The target was an HK97 gp10 family phage protein from unclassified Betaproteobacteria, possibly a single domain: MINFEEKRAAAAAHIRRTVDEVLKVAQSARASAMVAGGSKPHVSISKQVSDLNDAYFRAMLSGIEFATRGHFDHGRESYGFTEWILRGRLVDVTVRAKQGDPG

The starting binder was an antibody Fv: VH: QVQLQQPGAELVKPGASVRLSCKASGYTFTFGILYWVRQRPGQGLQSIGGIFALNGITNFNERFKTKATLTVDKSSSIAYLQLNSLTSEDSAVYYCTRFVLLYGGKGFDYWGQGTLVTVSA VL: DIQMTQTTSSLSASLGDRVTISCRASQDISNYLNWYQQKPDGTVKLLIYYTSNLYSGVSSRFSGSGSGTDYSLTIKNLEQEDIATYFCQQLYSAPLTFGGGTKLEIK

Predicted structure:
Amino acid sequence: MINFEEKRAAAAAHIRRTVDEVLKVAQSARASAMVAGGSKPHVSISKQVSDLNDAYFRAMLSGIEFATRGHFDHGRESYGFTEWILRGRLVDVTVRAKQGDPG
Amino acid sequence: QVQLQQPGAELVKPGASVRLSCKASGYTFTFGILYWVRQRPGQGLQSIGGIFALNGITNFNERFKTKATLTVDKSSSIAYLQLNSLTSEDSAVYYCTRFVLLYGGKGFDYWGQGTLVTVSA
Amino acid sequence: DIQMTQTTSSLSASLGDRVTISCRASQDISNYLNWYQQKPDGTVKLLIYYTSNLYSGVSSRFSGSGSGTDYSLTIKNLEQEDIATYFCQQLYSAPLTFGGGTKLEIK
């Protein structure tokens, strides 16, 4: 009975740690990130890349899957962006990549 | 050529700690995820946990959270597994292996040769 | 934790045979299932990833299939070098877990 509040606090802490780890991966890859949502957060990550096969970008995707223990879909084009969605147990993540001119 | 180099054996006393090394080459270490896997004599394979070399975030098998510590030295491309408070039950071969999860999930595609840890008085 | 079960711990077959090794997950793992070969000297190699994809450099004598909770590895035209222990592994959720292994011997 008294352990219920401890269990709820531990779950909330695990969610915050997961969000923080996703943000750390995004920061390491120099991507923009925004967090929204209530009890199940959604992290939106944006990055402009010259090539979707860029190793640094792909390492970011792998790091997010590792942090969330989840799996991205294989990507979909939408209005000039490619978008990957990961629906994790604790956190959802969307990565949006725009392939554009450096100029 | 991707290679993961591990020392062949470590002999340690009960109650001591040991730090096992895994020297990586042939790929960009900081973009990789590296796992440690234990195999006790005559037993199967058991995942200990992994580390993302770029930023040091880790995933642990719950049963190893207090037994094991994972670190990396990015400049030398070496991953470390530290095992604490050793007992005879920790005697095993410890493998390091590269983990690739992206789309389709290749898993553990390159393995070290393993380090035999013997815990004996 | 997702438990991975290989009910056959040891298997004996003849050169040239076809064998199938089974692996069952305690829950649906959505084809996130790999197969590894461990030679008697301890060397471990990836054979099959994501249920059915042959890893680079692996003989086409190996194949994988399955879905949901039930998966299998098939080895055709058995050769002497196929003497090994074969492990399945789920990559669906942490902790990553292995089956108990199936030791293949050739008589």

The site comprised helical target residues from Glu21 to Ala29 and Ala55 to Ala67, plus a loop carrying Arg69, Gly70 and His71. Antibody residues carry H: (heavy) or L: (light) and are numbered sequentially along each chain; target residues have no prefix. All structures and effects on binding were computed, not measured.

## Step 1: H:N55D

H:Asn55, in CDR-H2, lay against Lys24 and made a backbone hydrogen bond to it. Aspartate ranked far lower than the start and gave no reliable pose. Despite the nearby lysine, the new charge may have been costly to desolvate or repelled by Glu21.

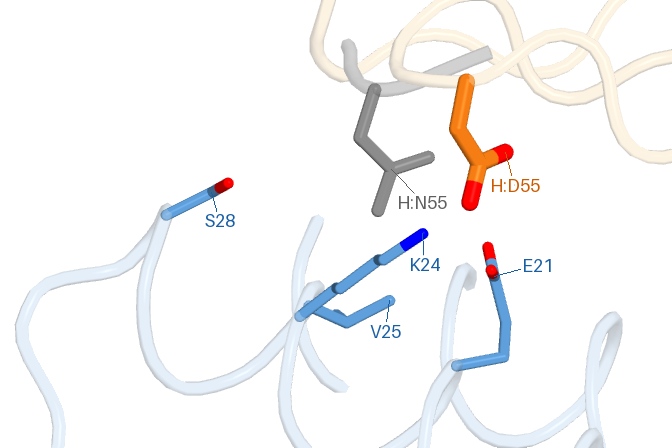
H:N55D near Glu21, Lys24, Val25 and Ser28, with the old side chain gray, the new one orange and target residues blue. Here and below, any dashes link polar atoms that lie close in one sampled model; a bond that most other predictions lack is treated as absent in the text.

## Step 2: H:L54F + H:I57L

In the same loop, H:Leu54 touched Ser28, while H:Ile57 met Glu21, Phe66 and Ala67. Predicted binding was weaker, and the complex was uncertain. Both substitutions preserved hydrophobicity, suggesting a problem of shape at one or both positions.

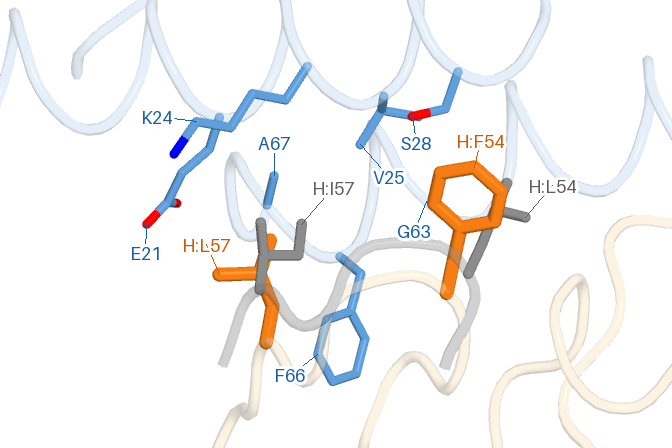
H:L54F and H:I57L with target residues including Glu21, Ser28, Phe66 and Ala67.

## Step 3: H:F52D + L:Y92N

H:Phe52 of CDR-H2 contacted Val25, Gly63 and Phe66; L:Tyr92 of CDR-L3 made a backbone hydrogen bond to His71. The pair brought a large predicted loss, with no dependable placement. A carboxylate in that nonpolar patch was a plausible cause, though neither substitution was tested alone.

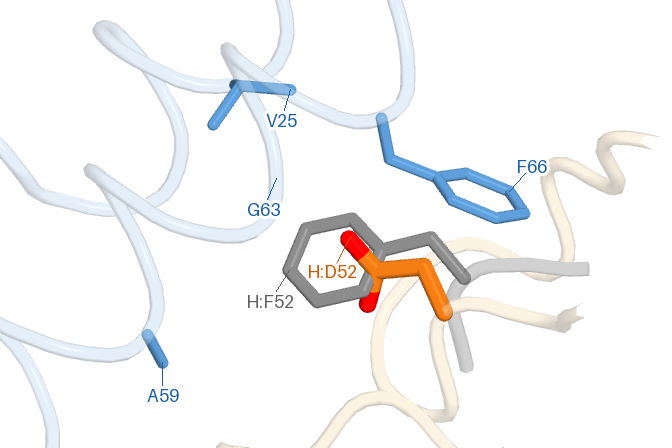
H:F52D beside Val25, Ala59, Gly63 and Phe66.

## Step 4: H:I33M + H:N59Y

H:Ile33 of CDR-H1 rested on Ser62 and Phe66. H:Asn59 of CDR-H2 lay against Phe66 and Arg69, hydrogen bonding to the former's backbone and to the latter. The modelled interface deteriorated sharply, leaving new contacts unresolved. Tyrosine probably could not reproduce asparagine's compact bonding geometry, and flexible methionine may have fitted poorly.

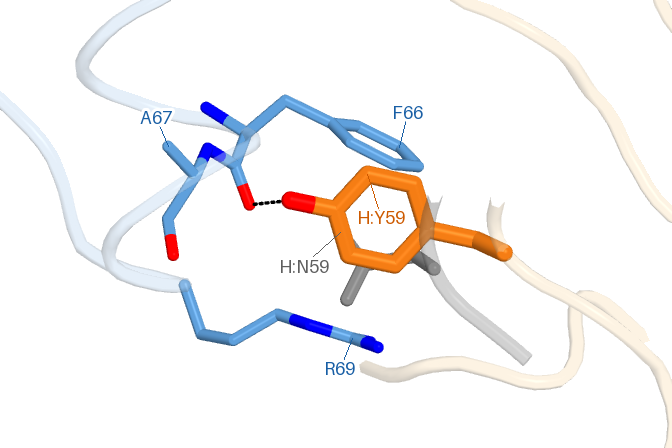
H:N59Y beside Phe66, Ala67 and Arg69.

## Step 5: H:I33Q + L:Y32F

These substitutions replaced the isoleucine on Ser62 and Phe66 and removed the hydroxyl from L:Tyr32, which touched His71 from CDR-L1. The variant ranked far lower and could not be placed with confidence. Both pairs replacing H:Ile33 had fared badly, hinting that its branched, nonpolar shape mattered.

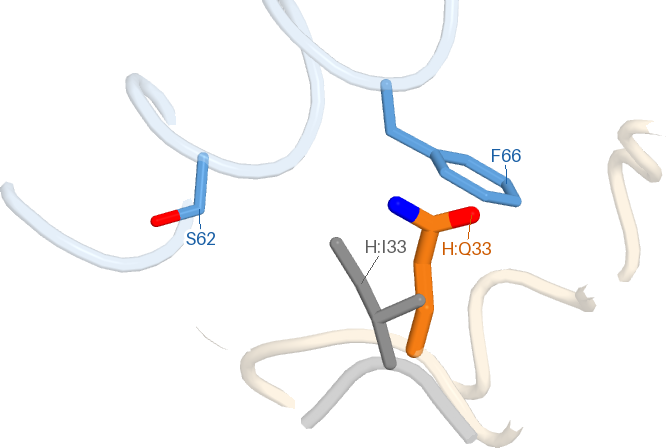
H:I33Q laid onto the earlier design's pose, with Ser62 and Phe66.

## Step 6: H:F52H + H:I57L

Histidine replaced the phenyl ring on Val25, Gly63 and Phe66, and leucine the isoleucine on Glu21, Phe66 and Ala67. Together they were expected to reduce affinity. No convincing pose emerged; a more polar ring or shifted branching could each have loosened packing around Phe66.

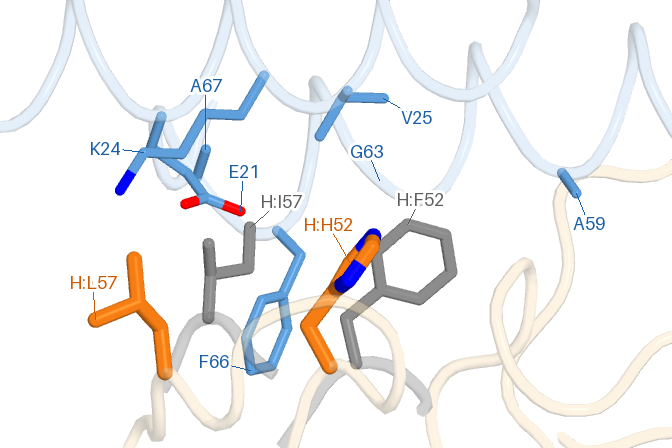
H:F52H and H:I57L with target residues including Glu21, Val25, Gly63 and Phe66.

## Step 7: H:I57G

Glycine removed the side chain that met Glu21, Phe66 and Ala67. This was a predicted loss, and the starting antibody remained the working design. The pose was uncertain, but lost packing and a more flexible loop were likely explanations.

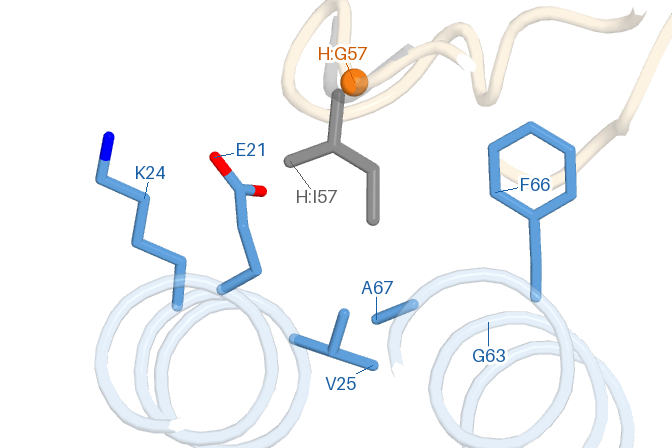
H:I57G with target residues including Glu21, Phe66 and Ala67.

## Step 8: H:V100S + L:L96F

Neither H:Val100 in CDR-H3 nor L:Leu96 in CDR-L3 touched the target consistently. The pair ranked higher and became the working design. The new residues also lacked steady contacts, so direct interactions did not explain the result. An effect on loop conformation or chain pairing was possible.

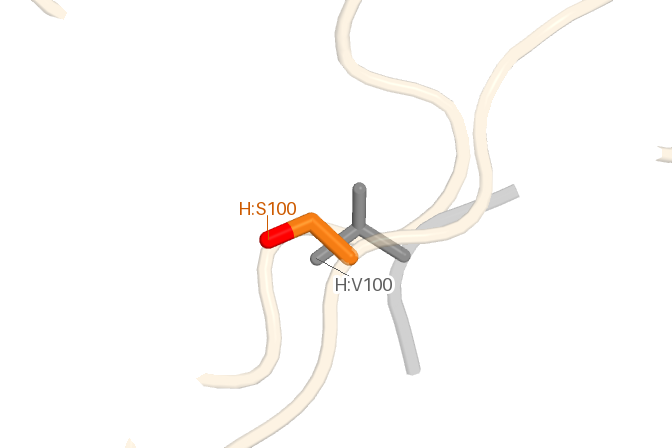
H:V100S, with no target residue close enough to draw.

## Step 9: H:F31L + H:Y103W

H:Phe31 of CDR-H1 covered Ala55, Tyr56 and Ala59, while H:Tyr103 of CDR-H3 grazed His74. Predicted binding was essentially unchanged, and the pair was not kept.

Leucine retained the same partners, while tryptophan found no steady one. H:Lys106 gained a salt bridge to Glu65 and a hydrogen bond to His71, but H:Asn55 lost Lys24 and H:Leu102 lost Arg58. These shifts may have cancelled out.

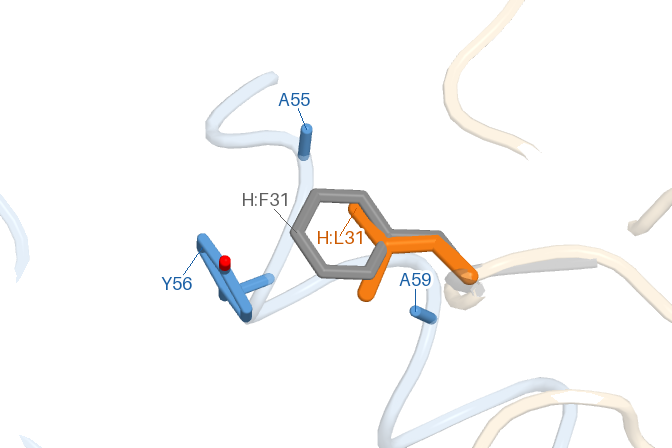
H:F31L against Ala55, Tyr56 and Ala59.

## Step 10: H:F31L + H:L34I

Leucine again replaced the ring on Ala55, Tyr56 and Ala59, now alongside a substitution at H:Leu34, a CDR-H1 residue without steady target contact. Predicted binding was stronger, and both were carried forward. H:Leu31 kept the same partners and H:Ile34 acquired none, leaving the gain unexplained by contacts. The pair may have seated CDR-H1 better.

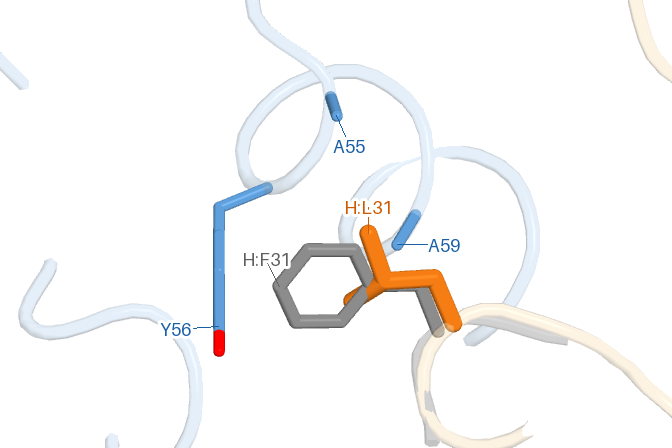
H:F31L facing Ala55, Tyr56 and Ala59.

## Step 11: H:L31A + H:Y103S

In the working design, H:Leu31 covered Ala55, Tyr56 and Ala59, and H:Tyr103 now leaned on Arg58. Shortening both was expected to reduce affinity greatly.

Alanine reached only Tyr56, and serine scarcely met Arg58. H:Thr28 and H:Thr30 picked up Tyr56, but H:Ile57 lost Ala67 and H:Phe60 lost a backbone hydrogen bond to Arg69. The smaller side chains probably buried too little of the helix.

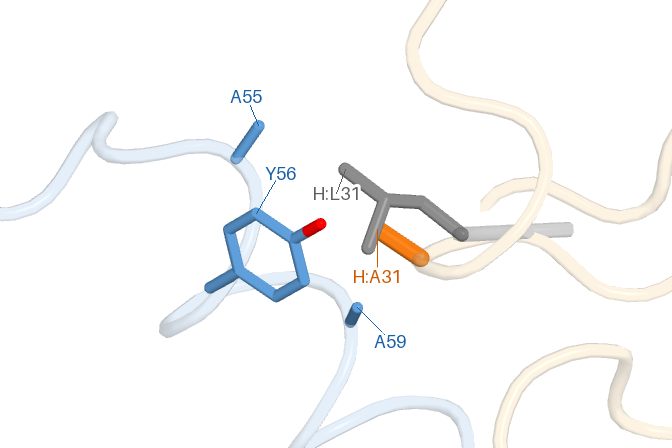
H:L31A beside Ala55, Tyr56 and Ala59.

## Step 12: H:F99W + H:Y103E

Within CDR-H3, H:Phe99 brushed Phe66 and H:Tyr103 lay against Arg58. The modelled interface improved, and both substitutions entered the working design.

H:Trp99 pressed against Ser62, whereas H:Glu103 had no steady partner. H:Leu101 moved from His71 to Leu61 and Ser62, and H:Lys106 formed a salt bridge with Glu65. H:Leu102 lost Leu61, and L:Leu91 lost its backbone hydrogen bond to His71. The benefit plausibly came from the loop repacking along the helix, though neither substitution could be credited alone.

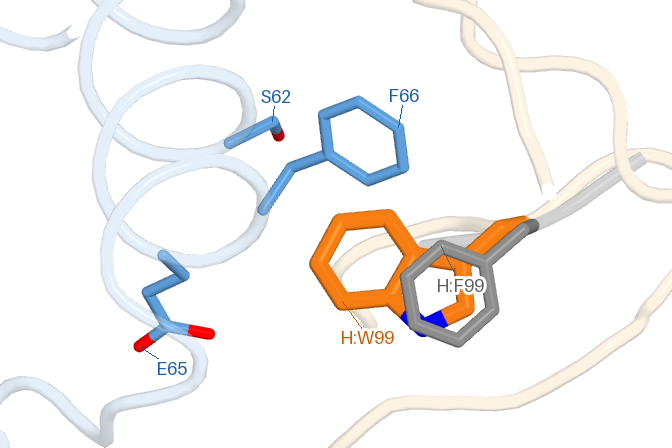
H:F99W near Ser62, Glu65 and Phe66.

## Step 13: H:W99L + H:L101V

H:Trp99 and H:Leu101 both contacted Ser62, with the leucine also reaching Leu61. Predicted binding became much weaker.

H:Leu99 made no consistent contact, and H:Val101 retained only Ser62. L:Leu91 recovered its bond to His71, while H:Lys106 lost one to the Gly70 backbone. The shorter side chains apparently could not fill the space against the helix.

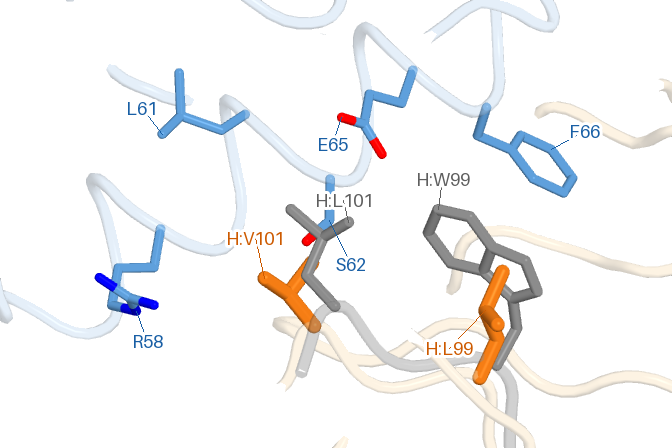
H:W99L and H:L101V with Arg58, Leu61, Ser62, Glu65 and Phe66.

## Step 14: H:G50S

H:Gly50, in CDR-H2, made only glancing contact with Phe66. Serine alone caused a large predicted loss, and no trustworthy pose remained. Glycine probably left room for Phe66 or neighboring antibody residues that even a small side chain would crowd.

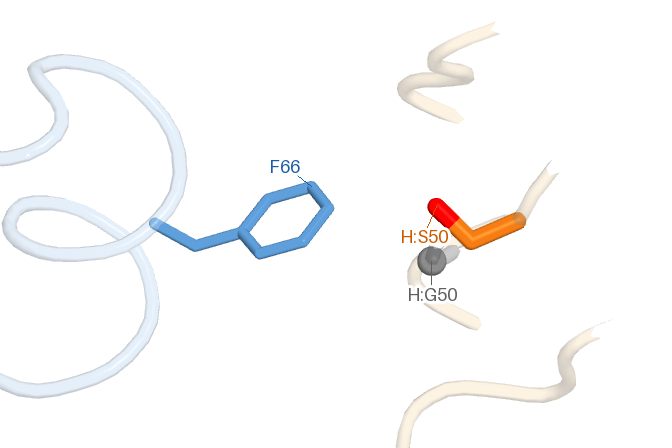
H:G50S beside Phe66.

## Step 15: H:G50D + L:Y92T

Aspartate replaced the same glycine near Phe66, and threonine replaced the tyrosine whose backbone bonded to His71. The variant ranked far below the working design, with its placement unresolved. Crowding at H:50 would fit the serine result, although the light-chain substitution may have contributed.

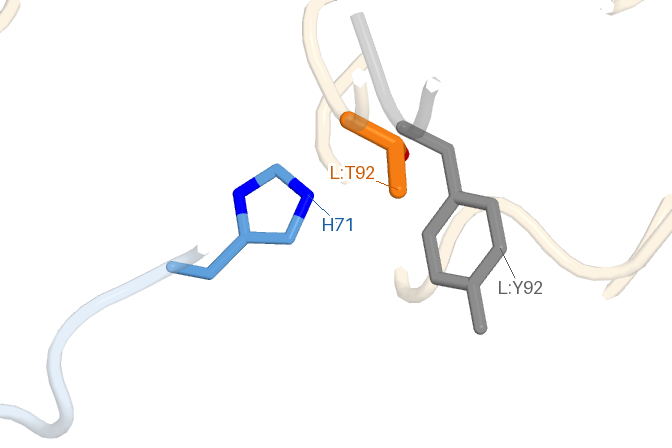
L:Y92T laid onto the earlier design's pose, with His71.

## Step 16: H:L54W

H:Leu54 touched only Ser28. Tryptophan was expected to enhance affinity and was kept.

H:Trp54 retained Ser28 and reached Ala29, Tyr56 and Ala59, while H:Ile57 gained Lys24. The broad indole likely helped by bridging the two helical stretches. Phenylalanine in step 2 may have lacked that reach, or any benefit was masked by H:I57L.

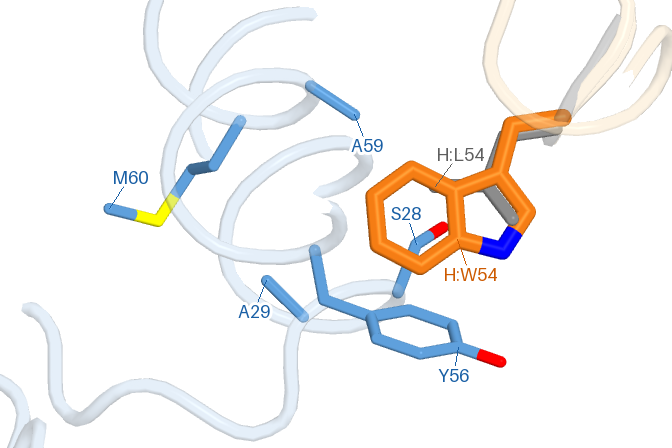
H:L54W among Ser28, Ala29, Tyr56, Ala59 and Met60.

## Final design

The best design came from step 16 and carried H:F31L + H:L34I + H:L54W + H:F99W + H:V100S + H:Y103E + L:L96F. It ranked far higher than the start, with a confidently modelled interface.

Its sequence was: VH: QVQLQQPGAELVKPGASVRLSCKASGYTFTLGIIYWVRQRPGQGLQSIGGIFAWNGITNFNERFKTKATLTVDKSSSIAYLQLNSLTSEDSAVYYCTRWSLLEGGKGFDYWGQGTLVTVSA VL: DIQMTQTTSSLSASLGDRVTISCRASQDISNYLNWYQQKPDGTVKLLIYYTSNLYSGVSSRFSGSGSGTDYSLTIKNLEQEDIATYFCQQLYSAPFTFGGGTKLEIK

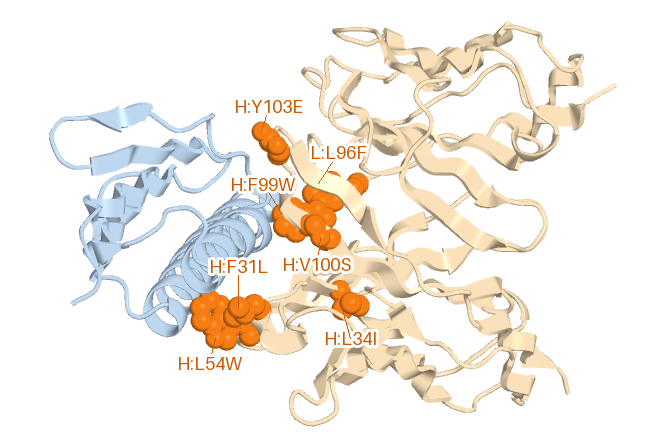
The final complex, with the target pale blue, the binder pale orange and side chains differing from the start as orange spheres.

## What the predictions favored

The predictions favored a snug, largely hydrophobic surround for Phe66, built from H:Ile33, H:Tyr35, H:Phe52 and H:Ile57, with H:Asn59 supplying hydrogen bonds and H:Gly50 apparently leaving space. Along the helices they favored side chains with reach: tryptophan at H:54, the only gain isolated to one substitution, and, on paired evidence, tryptophan at H:99, leucine at H:101 and leucine or phenylalanine at H:31.

Polar contacts completed the modelled interface. H:Asn55 held Lys24, H:Lys106 engaged Glu65, Gly70 and His71, and the backbones of L:Leu91 and L:Tyr92 bonded to His71.

Single substitutions argued against adding a side chain at H:50, placing aspartate at H:55 or stripping H:57 to glycine. Less directly, the pairs argued against polar replacements at H:33 and H:52, a bulky ring at H:59, and trimming the helix contacts at H:31, H:99 and H:101.